Researcher: Which surface does the nanobody cover? The target is tubulin-specific chaperone A from Saccharomycodaceae, possibly just one domain of it.

Target: MPPSKLYIKTKALERLLKEEDYYKKELQDQQKLVNTLKDDKSVDPYELKKHIEVLQDTERLFPSLYQKIDEFKVDLENYLKEFSKDSGVSSVQNESSESAPNTNTEAPTANGHGSLSPIDKVEIETLQPLIDELLQKATLAVKNFNSLH

Starting nanobody: QVQLVESGGGSVQAGGSLRLSCAASGTGFPINLRGWFRQAPGKEREGVAALNTRKGSTYYADSVKGRFTVSLDNAKNTVYLQMNSLKPEDTALYYCAALVLRRGPSGSLSPTLYWGQGTQVTVSA

Modelled complex:
Amino acid sequence: MPPSKLYIKTKALERLLKEEDYYKKELQDQQKLVNTLKDDKSVDPYELKKHIEVLQDTERLFPSLYQKIDEFKVDLENYLKEFSKDSGVSSVQNESSESAPNTNTEAPTANGHGSLSPIDKVEIETLQPLIDELLQKATLAVKNFNSLH
Amino acid sequence: QVQLVESGGGSVQAGGSLRLSCAASGTGFPINLRGWFRQAPGKEREGVAALNTRKGSTYYADSVKGRFTVSLDNAKNTVYLQMNSLKPEDTALYYCAALVLRRGPSGSLSPTLYWGQGTQVTVSA
Repeated sequence: MPPSKLYIKTKALERLLKEEDYYKKELQDQQKLVNTLKDDKSVDPYELKKHIEVLQDTERLFPSLYQKIDEFKVDLENYLKEFSKDSGVSSVQNESSESAPNTNTEAPTANGHGSLSPIDKVEIETLQPLIDELLQKATLAVKNFNSLH
Repeated sequence: QVQLVESGGGSVQAGGSLRLSCAASGTGFPINLRGWFRQAPGKEREGVAALNTRKGSTYYADSVKGRFTVSLDNAKNTVYLQMNSLKPEDTALYYCAALVLRRGPSGSLSPTLYWGQGTQVTVSA
């Protein structure tokens, strides 16, 4: 049985944030090693250079990682907005949600307007603690990265 | 690790009733959501009913509202789907599902989704 779109998007963001944690720890360890080797006069300069290059390679991963985190955060937020419109007060307002109520959507009781699963309301209610935690972490991660660069 | 076993399917004439059961085992932790899905031949799988186990909130597909009731027996770790006033269009393979949220070693919440094997319900005209 395929997982829901909400579950897929939530899991995708979770995986990126775990990847961020992994690389932040890796970067911290590499920096400590480089600092230790710089203070050790018996260290082969070529060996030190190799560790500096590994550190720099790790640093280069972060811009694209935070770009992906922001993209997946926004994607999940947008999905939740559409779901809330459809399940909250107004699956009937599929004829153009609040942002564009007059976009000439008829309100067909039909078809693509309820493209979100009817079961999604209980699923989102159940997943909400996880979603809140992930969105908060993603927002902070992107903000911290942008403030340093 | 979590195992879900459905039972209670069978054949019944239109207007009849069946009760499906979904027993969960292999878990030492609470299941956060219990749900029922169905798939008829040639159709996409659809959500039928769901229960948030902490809030007690329930949801039903429009096609089954007023006829189907989901309930939970915590002592048996078993969710039920009472199906009344059955119609031929209720004929499908019915699956239960469980969503579990746990904190992993890093302290972050992680979701896991489990499925049963399904039980057949056939409603004759």

Modeller: It covers the target's N-terminal tail and helical stretches from Tyr7 to Lys18 and Pro118 to Lys137, where hydrophobic residues lie among charged ones. Numbering runs sequentially along each chain, with no antibody scheme. Every structure and binding outcome here is a computed prediction, not a measurement.

Researcher: What does proline 111 to alanine do, in the nanobody's CDR3?

Modeller: It is predicted to strengthen binding greatly, and this mutant becomes the parent sequence, the best so far. Pro111 rests against the target's Tyr7, Lys11 and Leu130. Alanine gives up that packing but keeps the backbone hydrogen bond to Lys11. The contacts alone don't explain the gain; perhaps the loop settles better without the rigid ring.

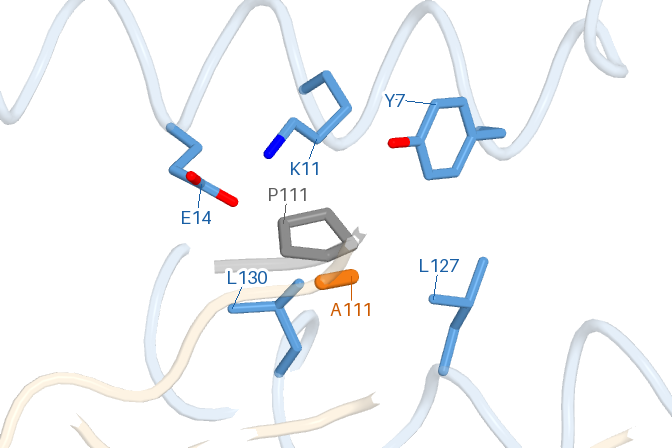
Proline 111 to alanine near Tyr7, Lys11 and Leu130, with the old side chain gray, the new one orange and target residues blue. Here and below, any dashes link polar atoms that lie close in one sampled model; only those that persist from model to model count as bonds in the text.

Researcher: And leucine 101 to aspartate with arginine 103 to leucine, both in CDR3?

Modeller: That mutant is predicted to bind far worse, with no reliable placement on the target. In the parent, Leu101 touches the target's Thr126 and Arg103 forms a salt bridge with its Glu133. Putting a charge at a packing position and removing an ion pair could each be costly.

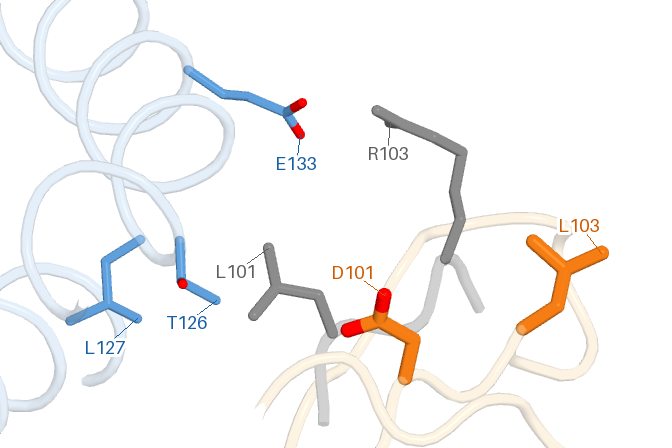
Leucine 101 to aspartate and arginine 103 to leucine, laid onto the parent's pose by target Thr126 and Glu133.

Researcher: What about leucine 101 to tyrosine with serine 108 to arginine?

Modeller: It comes out behind in the prediction. Tyr101 hydrogen-bonds to the backbone of target Thr126 and lies against Pro129 and Leu130. Arg108 trades serine's hydrogen bond to Lys137 for contact with Leu17 and a salt bridge to Asp21. But the binder's Leu99 leaves Tyr7 and its Leu113 leaves Pro3, so the larger side chains may displace the loop.

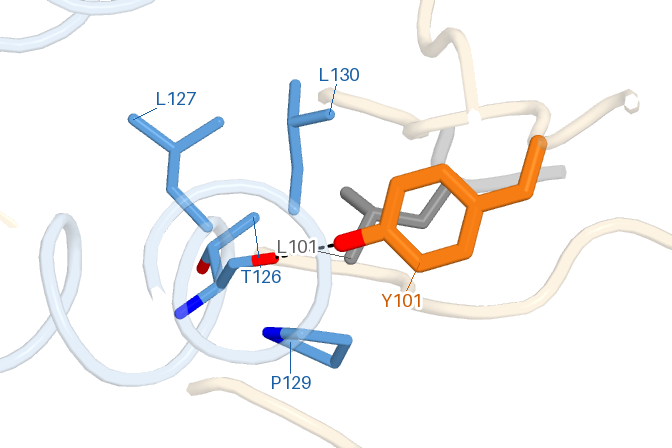
Leucine 101 to tyrosine beside target Thr126, Pro129 and Leu130.

Researcher: How does CDR3 take leucine 99 to valine with serine 110 to asparagine?

Modeller: The pair is predicted to be strongly deleterious. Leu99 spans the target's Tyr7, Thr126 and Leu127, whereas the shorter valine only grazes the last two. Asn110 loses serine's hydrogen bond to target Glu14. Either loss could be responsible.

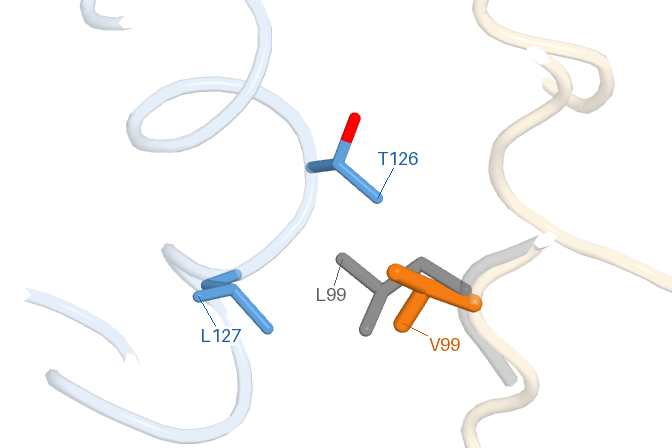
Leucine 99 to valine near target Thr126 and Leu127, with the old binder laid onto the new pose.

Researcher: In CDR1, what about leucine 33 to isoleucine?

Modeller: It is predicted to weaken binding. Both side chains sit against the target's Val122 and Thr126, and some packing is even gained elsewhere, so the contacts offer no explanation. Isoleucine branches closer to the backbone, which may suit this spot less well.

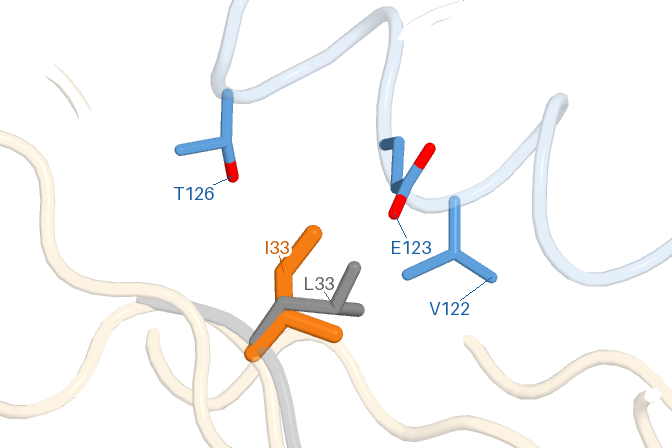
Leucine 33 to isoleucine by target Val122 and Thr126, with the old binder overlaid on the new pose.

Researcher: What follows from threonine 112 to glutamate with leucine 113 to phenylalanine, in CDR3?

Modeller: Together they are predicted to be neutral, and the parent stays. Thr112 hardly meets the target, while Glu112 forms a salt bridge with its Lys11. Phe113 keeps the packing and backbone hydrogen bond with Tyr7 but loses Pro3. The binder's Ser110 also lets go of Glu14, so gains and losses may cancel.

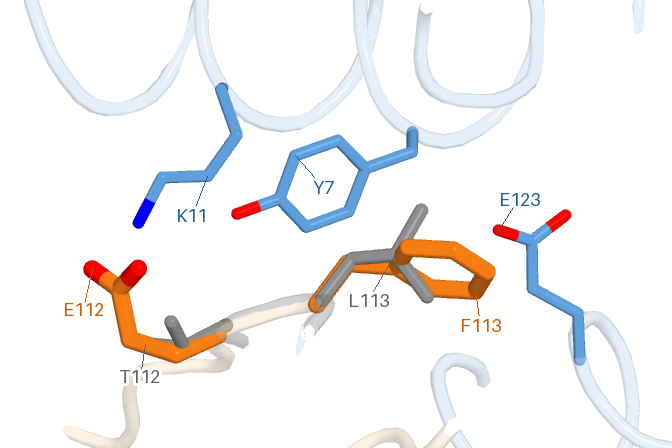
Threonine 112 to glutamate and leucine 113 to phenylalanine near target Tyr7 and Lys11, with the old binder laid onto the new pose.

Researcher: And leucine 33 to isoleucine combined with leucine 99 to phenylalanine?

Modeller: This falls far behind in the prediction, without a dependable pose. The two leucines cover adjoining target surface, sharing Thr126, so reshaping both may spoil the fit. Isoleucine alone is milder, which suggests the phenylalanine adds to the damage.

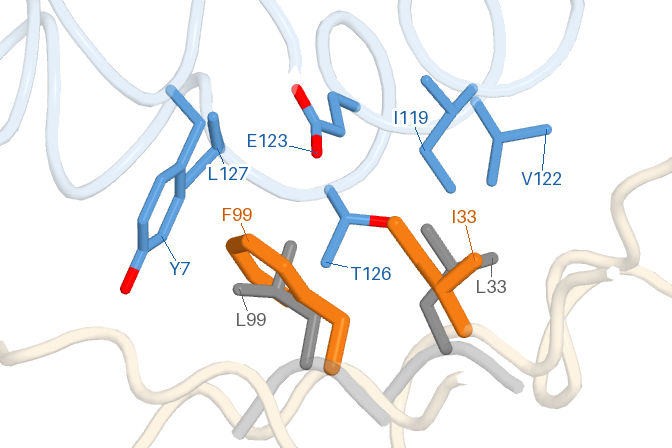
Leucine 33 to isoleucine and leucine 99 to phenylalanine near target Tyr7, Val122, Thr126 and Leu127.

Researcher: What about leucine 33 to lysine with arginine 103 to glutamine?

Modeller: They are predicted to weaken binding sharply. Lys33 leaves the target's Val122 for a salt bridge and hydrogen bond with Glu125, while Gln103 finds no lasting partner in place of Glu133. The whole nanobody shifts, and its Leu99 comes off Tyr7 and Thr126. The new ion pair apparently cannot make up for the old arrangement.

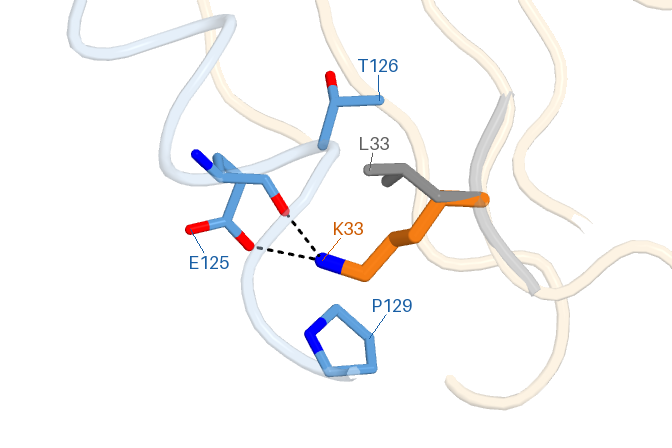
Leucine 33 to lysine by target Glu125, Thr126 and Pro129, with the old binder laid onto the new pose.

Researcher: In CDR2, how does asparagine 52 to aspartate fare?

Modeller: It is predicted to bind much worse, and its position on the target becomes uncertain. Asn52 only brushes target Val122 in the parent, so lost contact explains little. In the starting design, though, it hydrogen-bonds to Glu125, and that nearby acid could repel an aspartate.

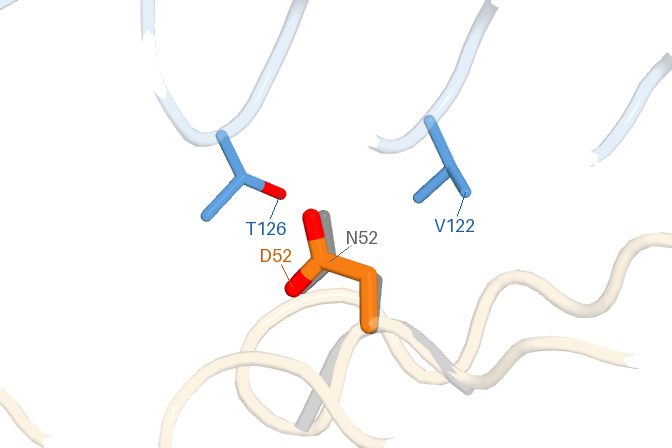
Asparagine 52 to aspartate, laid onto the parent's pose near target Val122 and Thr126.

Researcher: What does alanine 111 to isoleucine do?

Modeller: The mutation is predicted to be highly deleterious. Isoleucine keeps the backbone bond to target Lys11 and adds packing against Tyr7, Leu127 and Leu130. However, the binder's Leu99 and Leu101 lose Thr126, and Ser110 loses Glu14. The extra bulk probably props the loop away from its other partners.

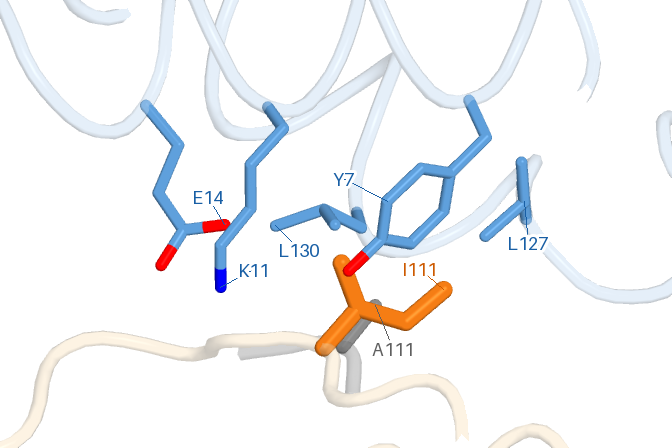
Alanine 111 to isoleucine among target Tyr7, Lys11, Leu127 and Leu130.

Researcher: And leucine 33 to phenylalanine with serine 108 to proline?

Modeller: That mutant comes out behind in the prediction. Phe33 covers target Val122 and Thr126 as leucine does. Pro108 has no hydroxyl to bond with Lys137 and scarcely touches it, and the binder's Ser110 loses Glu14 too. A disturbed CDR3 is plausible, though the phenylalanine may share the cost.

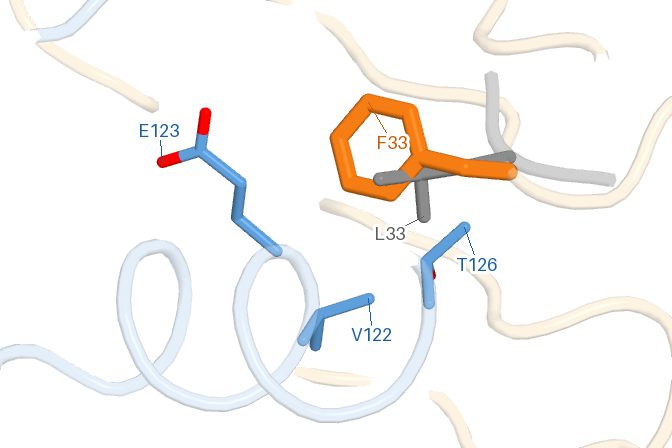
Leucine 33 to phenylalanine beside target Val122 and Thr126.

Researcher: What about serine 110 to threonine with threonine 112 to glycine?

Modeller: These are predicted to be beneficial, and both enter the parent sequence. Thr110 retains a hydroxyl and the hydrogen bond to target Glu14. Gly112, like the threonine it replaces, only skims Tyr7, and the binder's Leu101 gains contact with Pro129. Glycine may ease the loop's turn, or threonine may steady it, but the contacts change too little to say.

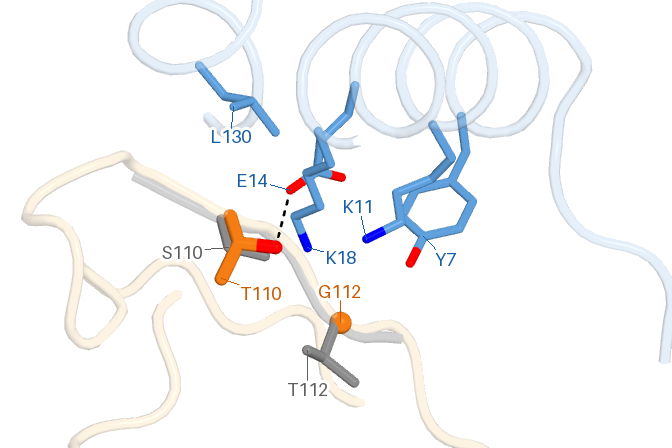
Serine 110 to threonine and threonine 112 to glycine near target Tyr7, Lys11 and Glu14.

Researcher: How about alanine 50 to tyrosine, in CDR2, with alanine 111 to glycine?

Modeller: The mutant is predicted to bind far worse, and no convincing pose emerges. Ala50 sits against target Ile119, where a tyrosine may not fit. Ala111 makes backbone hydrogen bonds to Tyr7 and Lys11 in this parent, and a second glycine beside Gly112 might leave that stretch too floppy.

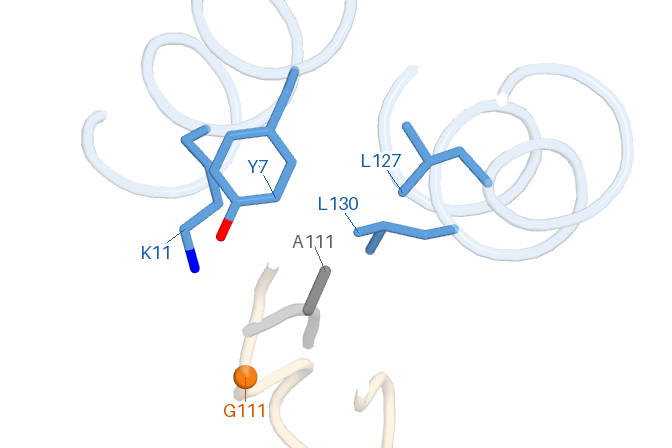
Alanine 111 to glycine, laid onto the parent's pose by target Tyr7 and Lys11.

Researcher: And alanine 111 to proline with leucine 113 to glycine?

Modeller: They are predicted to weaken binding greatly. Pro111 touches target Glu14 and Leu130 but loses the backbone bonds to Tyr7 and Lys11, and the binder's Thr110 loses Glu14. Gly113 keeps its backbone bond to Tyr7 without leucine's packing on Pro3 and Tyr7. This fits the earlier preference for alanine over proline, though the glycine may contribute.

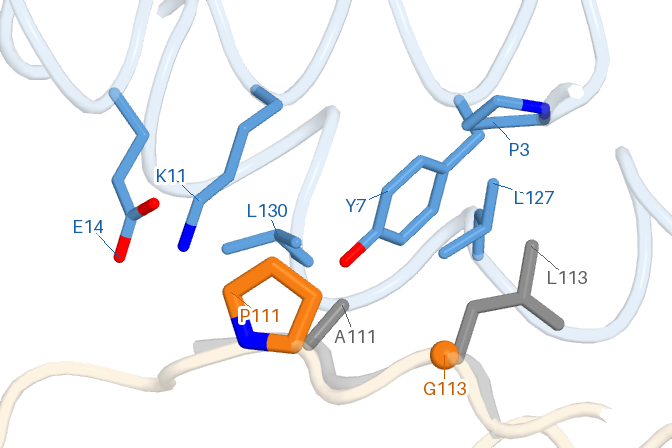
Alanine 111 to proline and leucine 113 to glycine near target Pro3, Tyr7, Lys11 and Glu14.

Researcher: What comes of leucine 101 to tyrosine with alanine 111 to valine?

Modeller: It lands far behind in the prediction. Tyr101 swaps target Pro129 for packing and hydrogen bonds at Thr126 and Leu127. Val111 presses on Tyr7, Leu127 and Leu130 but loses the backbone bond to Tyr7, while the binder's Thr110 loses Glu14. That resembles isoleucine at 111 and suggests crowding, possibly from both mutations.

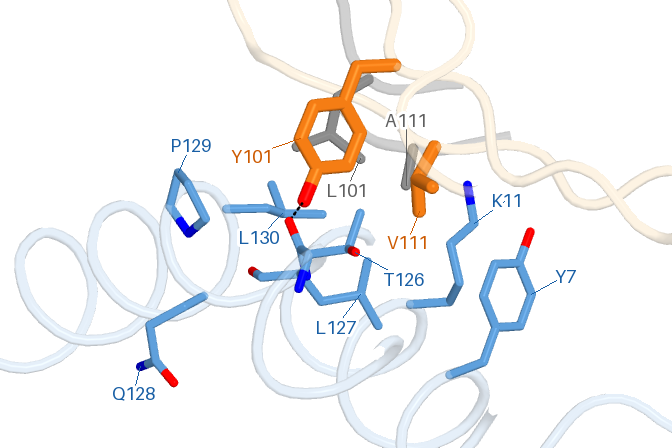
Leucine 101 to tyrosine and alanine 111 to valine around target Tyr7, Thr126, Leu127 and Leu130.

Researcher: What about leucine 99 to phenylalanine by itself?

Modeller: It is predicted to be strongly deleterious. The ring still meets target Tyr7, but it turns to Glu123 and gives up Thr126 and Leu127. Leucine's shape seems to matter here, since another hydrophobic side chain does not stand in for it.

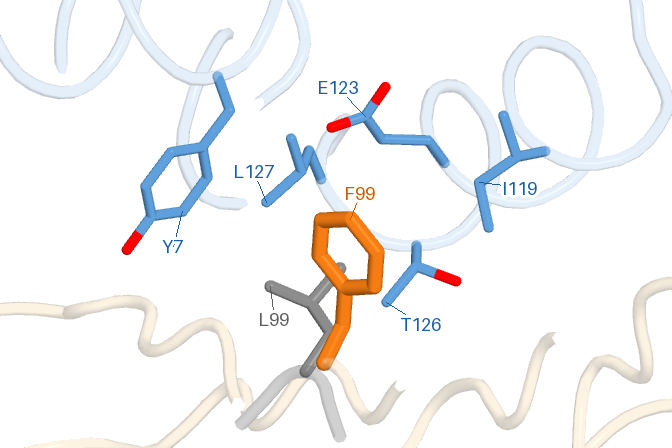
Leucine 99 to phenylalanine among target Tyr7, Glu123, Thr126 and Leu127.

Researcher: And leucine 101 to valine with leucine 113 to asparagine?

Modeller: This mutant is predicted to bind better and becomes the parent sequence. Val101 lies against target Thr126 and Leu127, where leucine touches Pro129. Asn113 loses Pro3 but preserves the packing and backbone bond with Tyr7. A compact residue may nestle better at 101, although neither mutation can be credited separately.

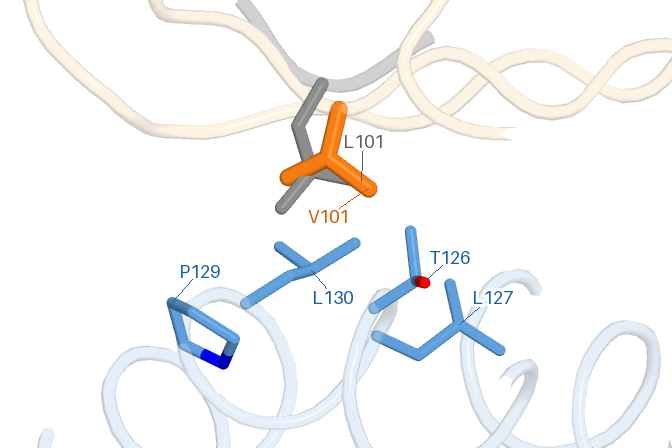
Leucine 101 to valine near target Thr126, Leu127 and Pro129.

Researcher: How does alanine 50 to glycine with leucine 99 to histidine fare?

Modeller: The pair is predicted to weaken binding considerably. Either residue at 50 makes only glancing contact with target Ile119 and Val122. His99 keeps Tyr7 and hydrogen-bonds to Glu123, but abandons Thr126 and Leu127, and the binder's Val101 loses Leu127 too. The likeness to phenylalanine points toward position 99, without excluding the glycine.

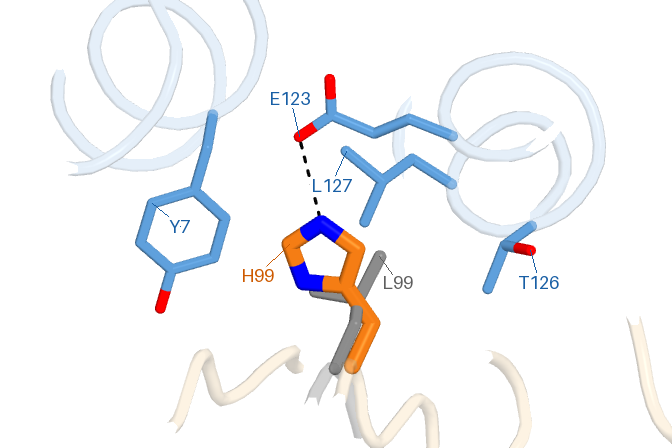
Leucine 99 to histidine among target Tyr7, Glu123, Thr126 and Leu127.

Researcher: Which design is best overall?

Modeller: The one carrying leucine 101 to valine, serine 110 to threonine, proline 111 to alanine, threonine 112 to glycine and leucine 113 to asparagine, all in CDR3. It is predicted to bind far better than the start, with a confidently modelled interface.

Final nanobody: QVQLVESGGGSVQAGGSLRLSCAASGTGFPINLRGWFRQAPGKEREGVAALNTRKGSTYYADSVKGRFTVSLDNAKNTVYLQMNSLKPEDTALYYCAALVVRRGPSGSLTAGNYWGQGTQVTVSA

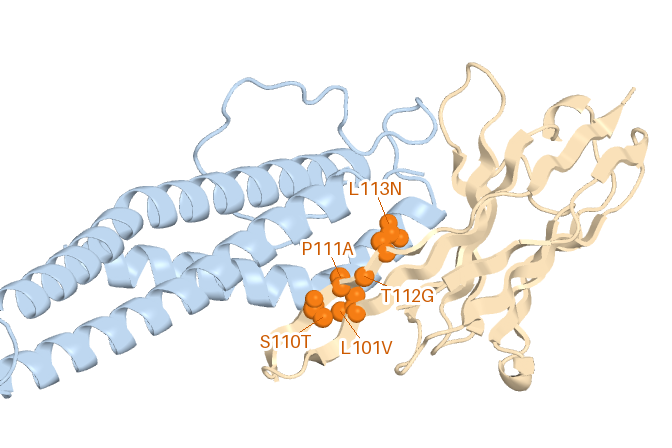
The final complex, with the target pale blue, the binder pale orange and side chains that differ from the start as orange spheres.

Researcher: So what does this target want from a binder?

Modeller: The predictions favor closely fitted aliphatic side chains at the centre: the binder's Leu99 against Tyr7, Thr126 and Leu127, a compact Val101 beside it, and Leu33 on Val122. They favor alanine at 111, in a loop whose backbone bonds to Tyr7 and Lys11. Around these, the best design keeps Arg103 paired with Glu133 and small hydroxyl residues at 108 and 110 for Lys137 and Glu14, though those positions only ever change alongside others. Its Leu109 covers Pro129 and Leu130, Tyr59 covers Pro118 and Val122, and framework residues meet Met1 and Ile119. Positions 112 and 113 appear more tolerant.

The predictions disfavor rings at 99, proline or branched bulk at 111, isoleucine at 33 and a negative charge at 52. They also argue against adding a salt bridge or a bulky side chain that costs the loop its existing fit.